# Designing a minibinder for a bacterial Pleckstrin homology domain

A loop tryptophan is the most distinctive residue of this site on a bacterial Pleckstrin homology domain-containing protein from Bacillales. The binder is a helical protein of 73 residues. All structures and outcomes here are computed by a model, not measured.

Target: MSQQVLFEKDEMIIKFTGLTMLAGLKKELRLPYKDIKGVETSGFKLHWLALRIGGTSLPNGYKAGRFVYKAERYFLHYSNPNNVVQLLLEGHDFDKVVIEVGKPKEIKNAILKRLEK

Starting binder: DELEEIYFQLFINALVKRLFEENGIEDEDDAERAVDYLQNNYDSPASVERVIRRFRRNPSALRAFLRFLRALQ

Co-folded model of the target and the binder:
Amino acid sequence: MSQQVLFEKDEMIIKFTGLTMLAGLKKELRLPYKDIKGVETSGFKLHWLALRIGGTSLPNGYKAGRFVYKAERYFLHYSNPNNVVQLLLEGHDFDKVVIEVGKPKEIKNAILKRLEK
Amino acid sequence: DELEEIYFQLFINALVKRLFEENGIEDEDDAERAVDYLQNNYDSPASVERVIRRFRRNPSALRAFLRFLRALQ
């Protein structure tokens, strides 16, 4: 369930394929480093009154796609909300991106190094 | 259409919120599970309203339903 993360010169890219692409209705998510204002690996919890704009939300905890709560726009993709990287964005189509990755702390560190440049 | 799905979600959210308040249930994870289940397993406001009415008449059935949902993890 962990997503592939690619680091390009000016942006990071999250790729979705197969069932994960269908569940979240998106092939890839491009995140320019200039838009990333924060990176966290703490557990994530979406408010239960959040609205699913497109994608999947199951009672077992799986969330994939676009969600909105109190004017905050989310892109989510995870089965385990405690195994995620959370990206706070400004100037992007989403305000927060939360994705499950294999090694959240390593991904966080890789992102932070690129933000410093 | 997209607006009808949003309306349906808002309708379910409101019904679950009221049902939980009436039963003194404050667990937001249970509320989330209930909303997600109803959105995925029912296709009309009338069908959801019937289910909510049954839980209102039978709180022990509501509690059993929540136990079932917790087990889906």

Each step makes replacements in the binder and compares the result with the incumbent, the best design so far.

## The Trp48 loop and helix 1

What happens when E5I, E32I and Q73I are made together?

Prediction: The variant ranks far worse and is dropped. The model cannot place it reliably. Binder Glu32, in helix 2, had packed on target Trp48 and formed salt bridges with Lys45 and Lys63, whereas binder Glu5 and Gln73 only grazed the target. Three polar side chains turn hydrophobic at once, so none can be singled out.

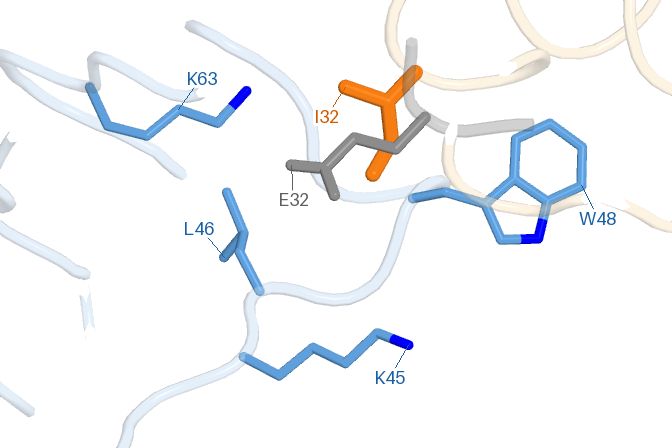
E32I near target Lys45, Trp48 and Lys63, with the old side chain gray, the new one orange and target residues blue. Dashes in these pictures mark polar contacts in a single prediction; the text goes by what most predictions agree on, which may be fewer bonds.

How do A31V, E32L and L72Y fare?

Prediction: They are strongly disfavored by the calculation, and the starting design stays. Binder Ala31 and Glu32 lay against target Trp48, and Leu72 of helix 4 against Pro59. Added bulk may crowd these loops, but no dependable pose emerges to show it.

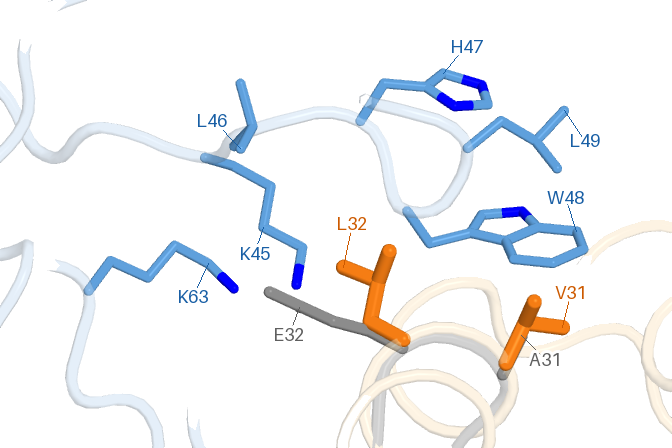
E32L and A31V, overlaid on the earlier pose, near target Lys45, Trp48 and Lys63.

What does E2D do alone?

Prediction: The ranking is about the same, and the replacement is not kept. Binder Glu2, at the start of helix 1, only brushes target Ile53, and the shorter aspartate has no lasting contact. Neither acid offers much to a hydrophobic side chain.

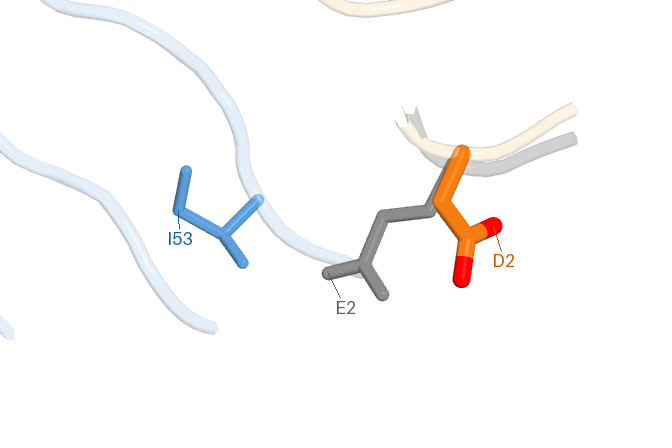
E2D beside target Ile53.

What comes of N13R, E28D and A31K?

Prediction: This design ranks better and becomes the incumbent. In helix 1, binder Asn13 packed on target Leu49 and hydrogen-bonded to its backbone. Arg13 lies along Trp48, Leu49 and Leu51 and bonds to the backbone of Ala50, as suits a long side chain with a polar tip. Binder positions 28 and 31 touch Trp48 before and after. Arginine's wider reach is a plausible cause, though it is not tested alone.

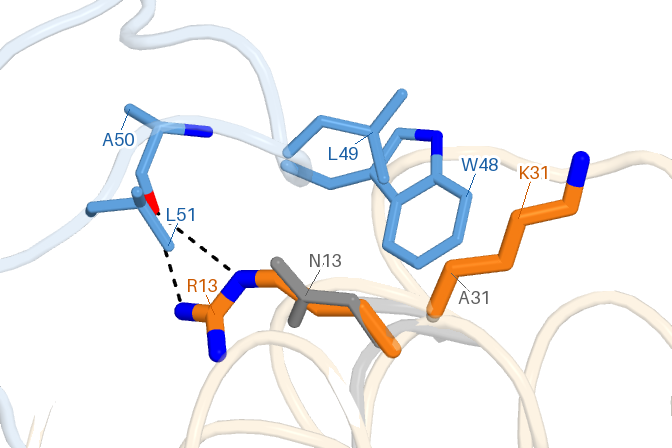
N13R and A31K with target Trp48, Leu49, Ala50 and Leu51.

## Helix 2 and the Pro59 loop

How does the binder respond to E5A, E32D and L69Y?

Prediction: It is expected to bind much more weakly, so the incumbent stands. Binder Ala5 gives up the salt bridge that Glu5 makes with target Arg52 in the incumbent. Asp32 keeps target Trp48 and Lys63 but loses Lys45. Binder Tyr69 and Arg33 now pack on Pro59 while Tyr37 and Leu72 leave it, suggesting that the large new ring rearranges this patch.

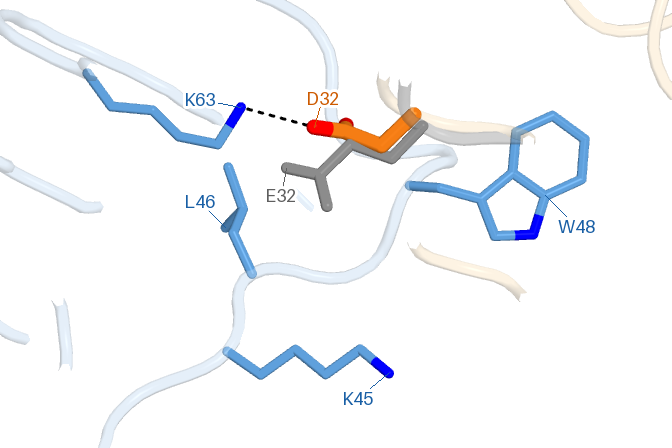
E32D with target Lys45, Trp48 and Lys63.

What is the effect of I6L, D36I and Y37N?

Prediction: The set is computed to be unfavorable and is discarded. Binder Ile36 still packs on target Leu58 and Pro59, but cannot supply the hydrogen bond to Ser57 or the salt bridge to Lys63 that Asp36 made. Asn37 hardly reaches Pro59, which the tyrosine ring covered. Binder position 6 is marginal either way, so the helix 2 losses seem the likelier cause.

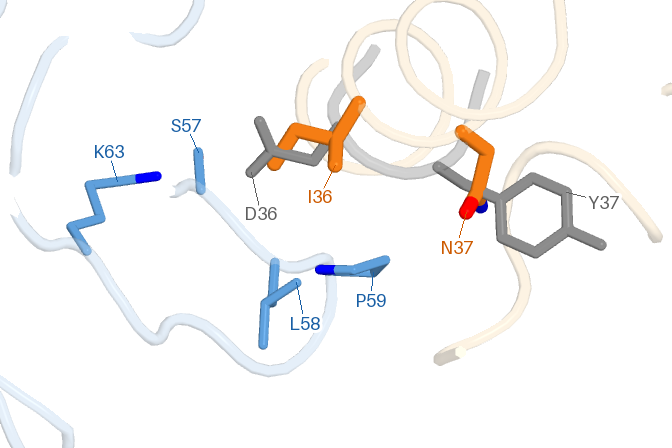
D36I and Y37N with target Ser57, Leu58, Pro59 and Lys63.

Where do L10V, K31R and E32D leave the design?

Prediction: It is far inferior by the score, and none is retained. Binder Leu10 had rested on target Leu51, and Lys31 and Glu32 on Trp48. Although each replacement is chemically conservative, the modelled complex becomes uncertain, leaving no new contacts to explain the fall.

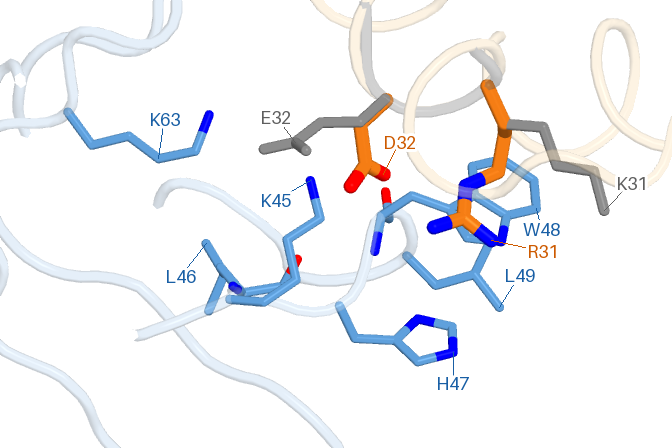
E32D and K31R, overlaid on the earlier pose, near target Lys45, Trp48 and Lys63.

And R13E, K31I and Y37K?

Prediction: This combination ranks far worse and is set aside, with no trustworthy placement on the target. It removes binder Arg13 from the target's Trp48 to Leu51 stretch, Lys31 from Trp48 and the Tyr37 ring from Pro59. Disturbing both loops together may be too much.

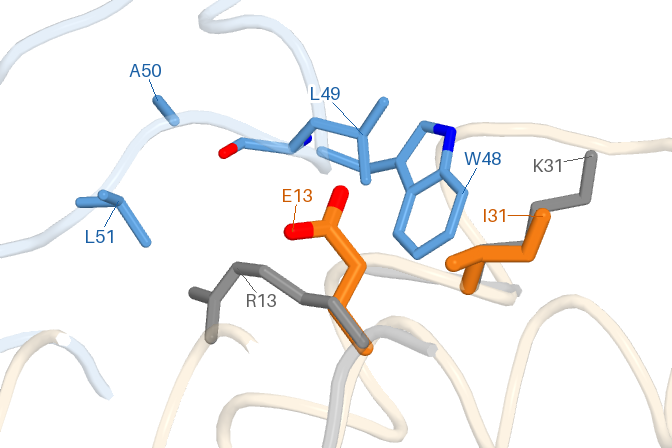
R13E and K31I, overlaid on the earlier pose, near target Trp48, Leu49, Ala50 and Leu51.

## Helix 1 from Trp48 to Ile53

What follows from K17A?

Prediction: The calculation finds little difference, and Lys17 stays. Both lysine and alanine at this binder position pack on target Trp48, so the long chain and its charge appear to add little.

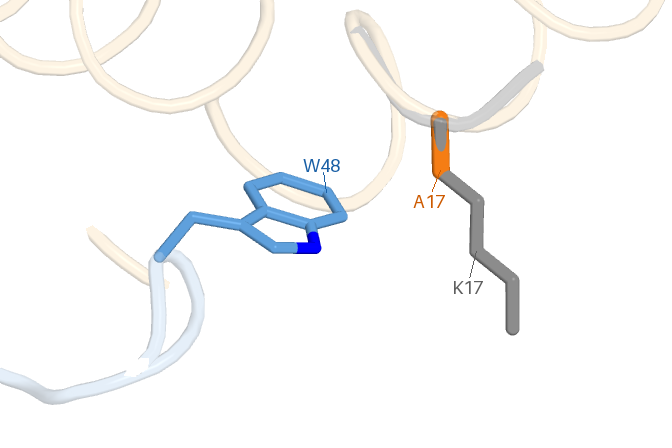
K17A beside target Trp48.

What do E2F, E5N and F8L bring?

Prediction: The calculation favors them, and all three carry forward. Binder Phe2 packs on target Ile53, giving it a hydrophobic partner where Glu2 had no stable contact. Asn5 trades the salt bridge with target Arg52 for a faint touch, while binder Asn40 gains a hydrogen bond to that arginine. Binder position 8 stays clear of the target.

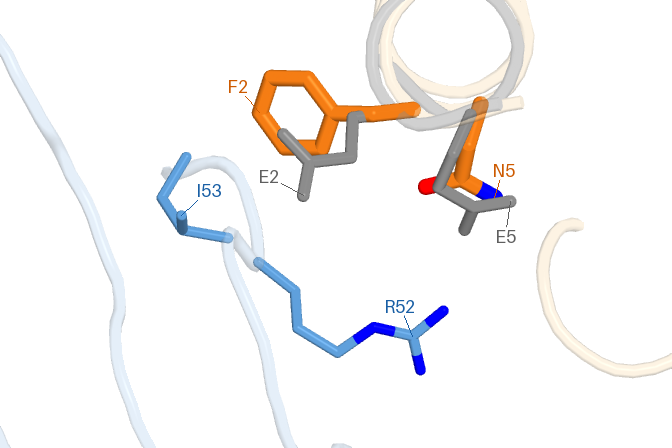
E5N and E2F with target Arg52 and Ile53.

How does K17A behave in this background?

Prediction: Again the ranking hardly moves, and the incumbent is unchanged. Binder Ala17 touches target Trp48 just as Lys17 does, which supports reading this position as tolerant of a smaller side chain.

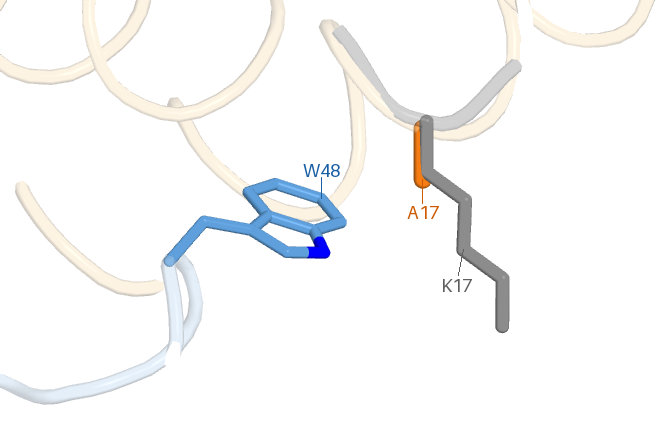
K17A next to target Trp48.

What about F2E by itself?

Prediction: The binder is predicted to bind more weakly, so Phe2 remains. Glutamate loses the packing on target Ile53, and binder Lys17 also slips off Trp48. This single reversal shows that the model prefers phenylalanine here, probably because its ring covers the isoleucine.

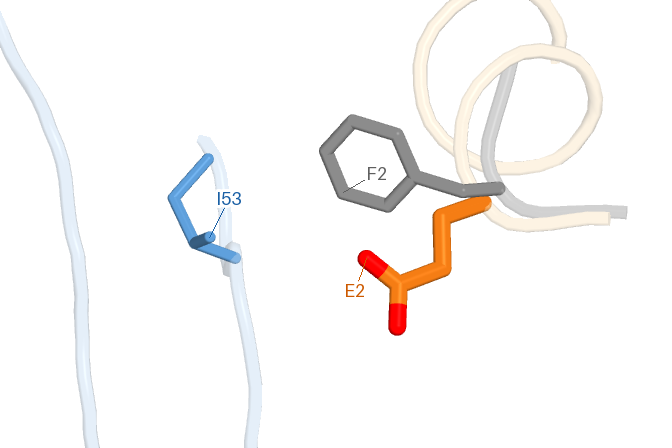
F2E beside target Ile53.

## Around Trp48 and Leu51

What does D28L do?

Prediction: It ranks worse and is not adopted. Binder Asp28 packs on target Trp48, but leucine only skims it. Greater hydrophobicity does not guarantee closer packing. Both glutamate and aspartate hold this contact, so an acid may suit this early part of helix 2.

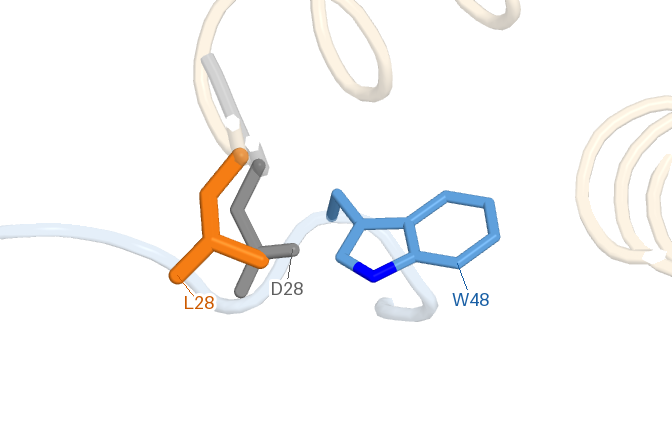
D28L beside target Trp48.

How do R13W, E32Y and R33F turn out?

Prediction: They are computed to be highly unfavorable, and the incumbent holds. Binder Arg13 and Glu32 both lay against target Trp48, with Arg33 at the fringe of Pro59. The aromatic rings may be too bulky, but the variant's position is too uncertain to tell.

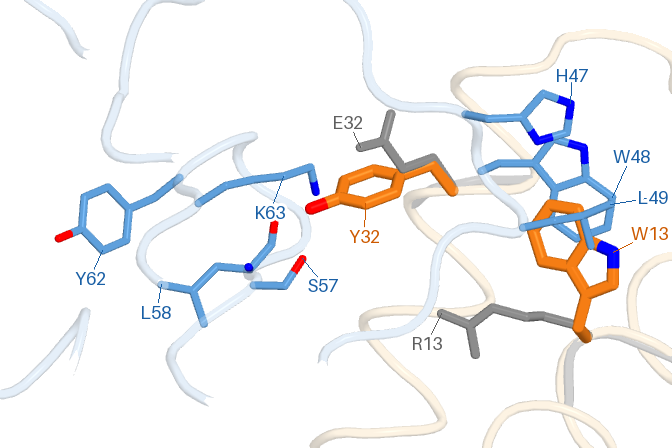
E32Y and R13W, overlaid on the earlier pose, near target Trp48, Leu49 and Lys63.

What results from N5E, L10V and L72H?

Prediction: The variant is greatly inferior by the score and goes no further. Binder Glu5 restores the salt bridge to target Arg52, and Val10 still meets Leu51, but the more polar His72 leaves Pro59. Binder Tyr37 also loses Pro59, Gln9 loses Leu51 and Glu32 loses Trp48. The recovered charge pair apparently cannot offset such widespread loosening.

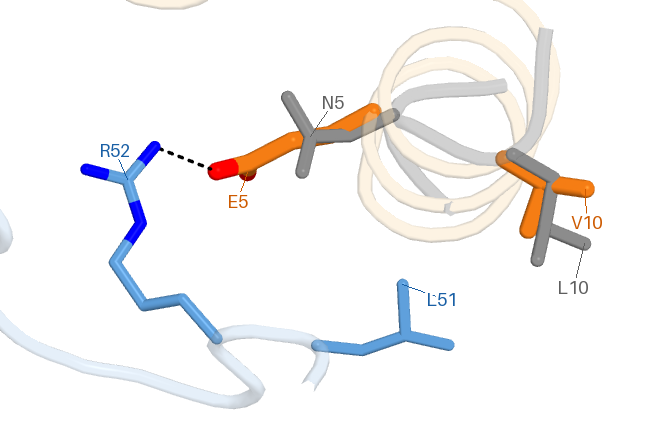
L10V and N5E with target Leu51 and Arg52.

What happens with K31F alone?

Prediction: The design ranks far worse, and Lys31 is kept. The lysine packs on target Trp48, whereas with phenylalanine the model finds no convincing complex. Alanine and lysine both fit this binder position, so the space may admit a small or slender side chain but not a rigid ring.

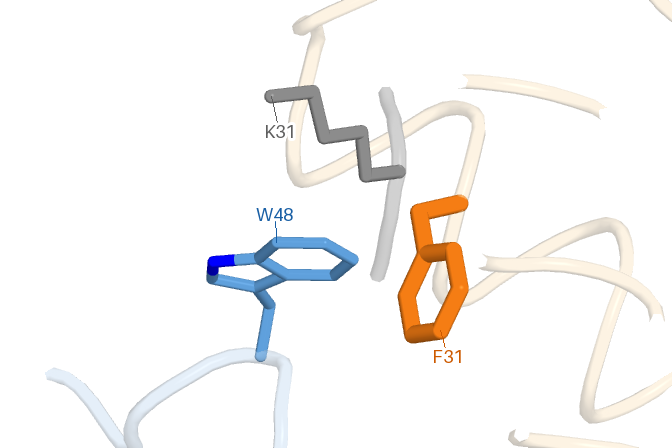
K31F beside target Trp48.

How does E32S compare?

Prediction: It is predicted to bind more tightly and becomes the incumbent. Binder Ser32 keeps the packing on target Trp48 while giving up glutamate's salt bridges to Lys45 and Lys63. Binder Asp29 and Asp36 still pair with those lysines, respectively. A small neutral residue may sit more easily by the tryptophan, though the contacts alone do not explain the gain.

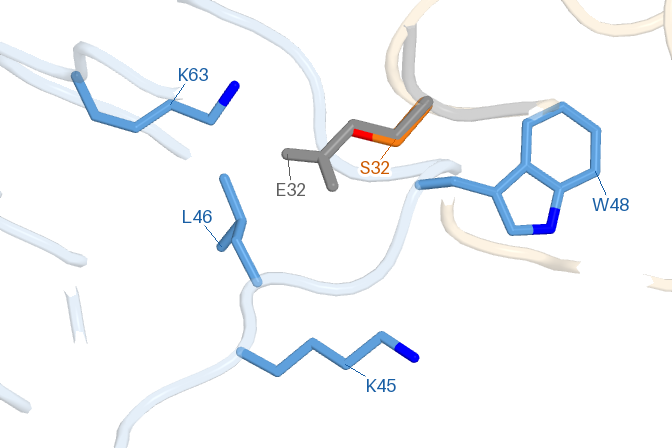
E32S with target Lys45, Trp48 and Lys63.

## The whole interface

The best design carries E2F, E5N, F8L, N13R, E28D, A31K and E32S. It ranks far better than the start, and its predicted interface is confident.

Final binder: DFLENIYLQLFIRALVKRLFEENGIEDDDDKSRAVDYLQNNYDSPASVERVIRRFRRNPSALRAFLRFLRALQ

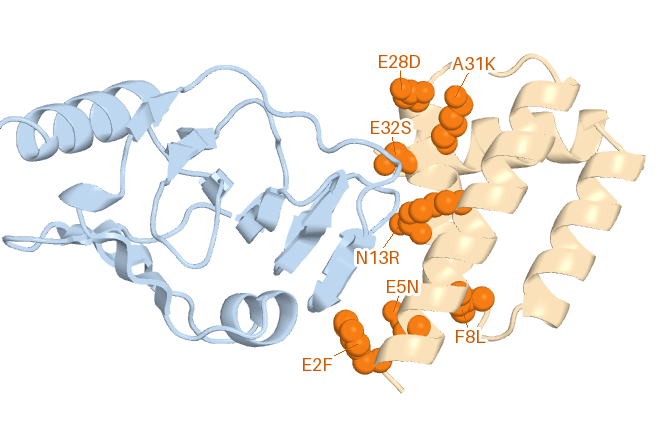
The final complex, with the target pale blue, the binder pale orange and side chains that differ from the start as orange spheres.

The predictions favor surrounding target Trp48 with binder Arg13, Asp28, Lys31, Ser32 and Val35, while position 17 accepts lysine or alanine. Position 32 does best with a small polar residue. Every variant with isoleucine, leucine, tyrosine or aspartate there ranks far worse, though always alongside other replacements.

Along the target strand, the favored design puts an aromatic Phe2 on Ile53, a hydrophobic Leu10 on Leu51, and the amides of Gln9 and Asn40 in hydrogen bonds with Arg52. Acidic binder Asp29 and Asp36 meet the target's lysines, with Asp36 also bonding to Ser57. Binder Tyr37 and Leu72 give target Pro59 nonpolar cover.

The clearest things to avoid, by these predictions, are phenylalanine at binder position 31, leucine at 28 and glutamate at 2. The combined replacements also caution against making position 36 hydrophobic or stripping the cover from Pro59.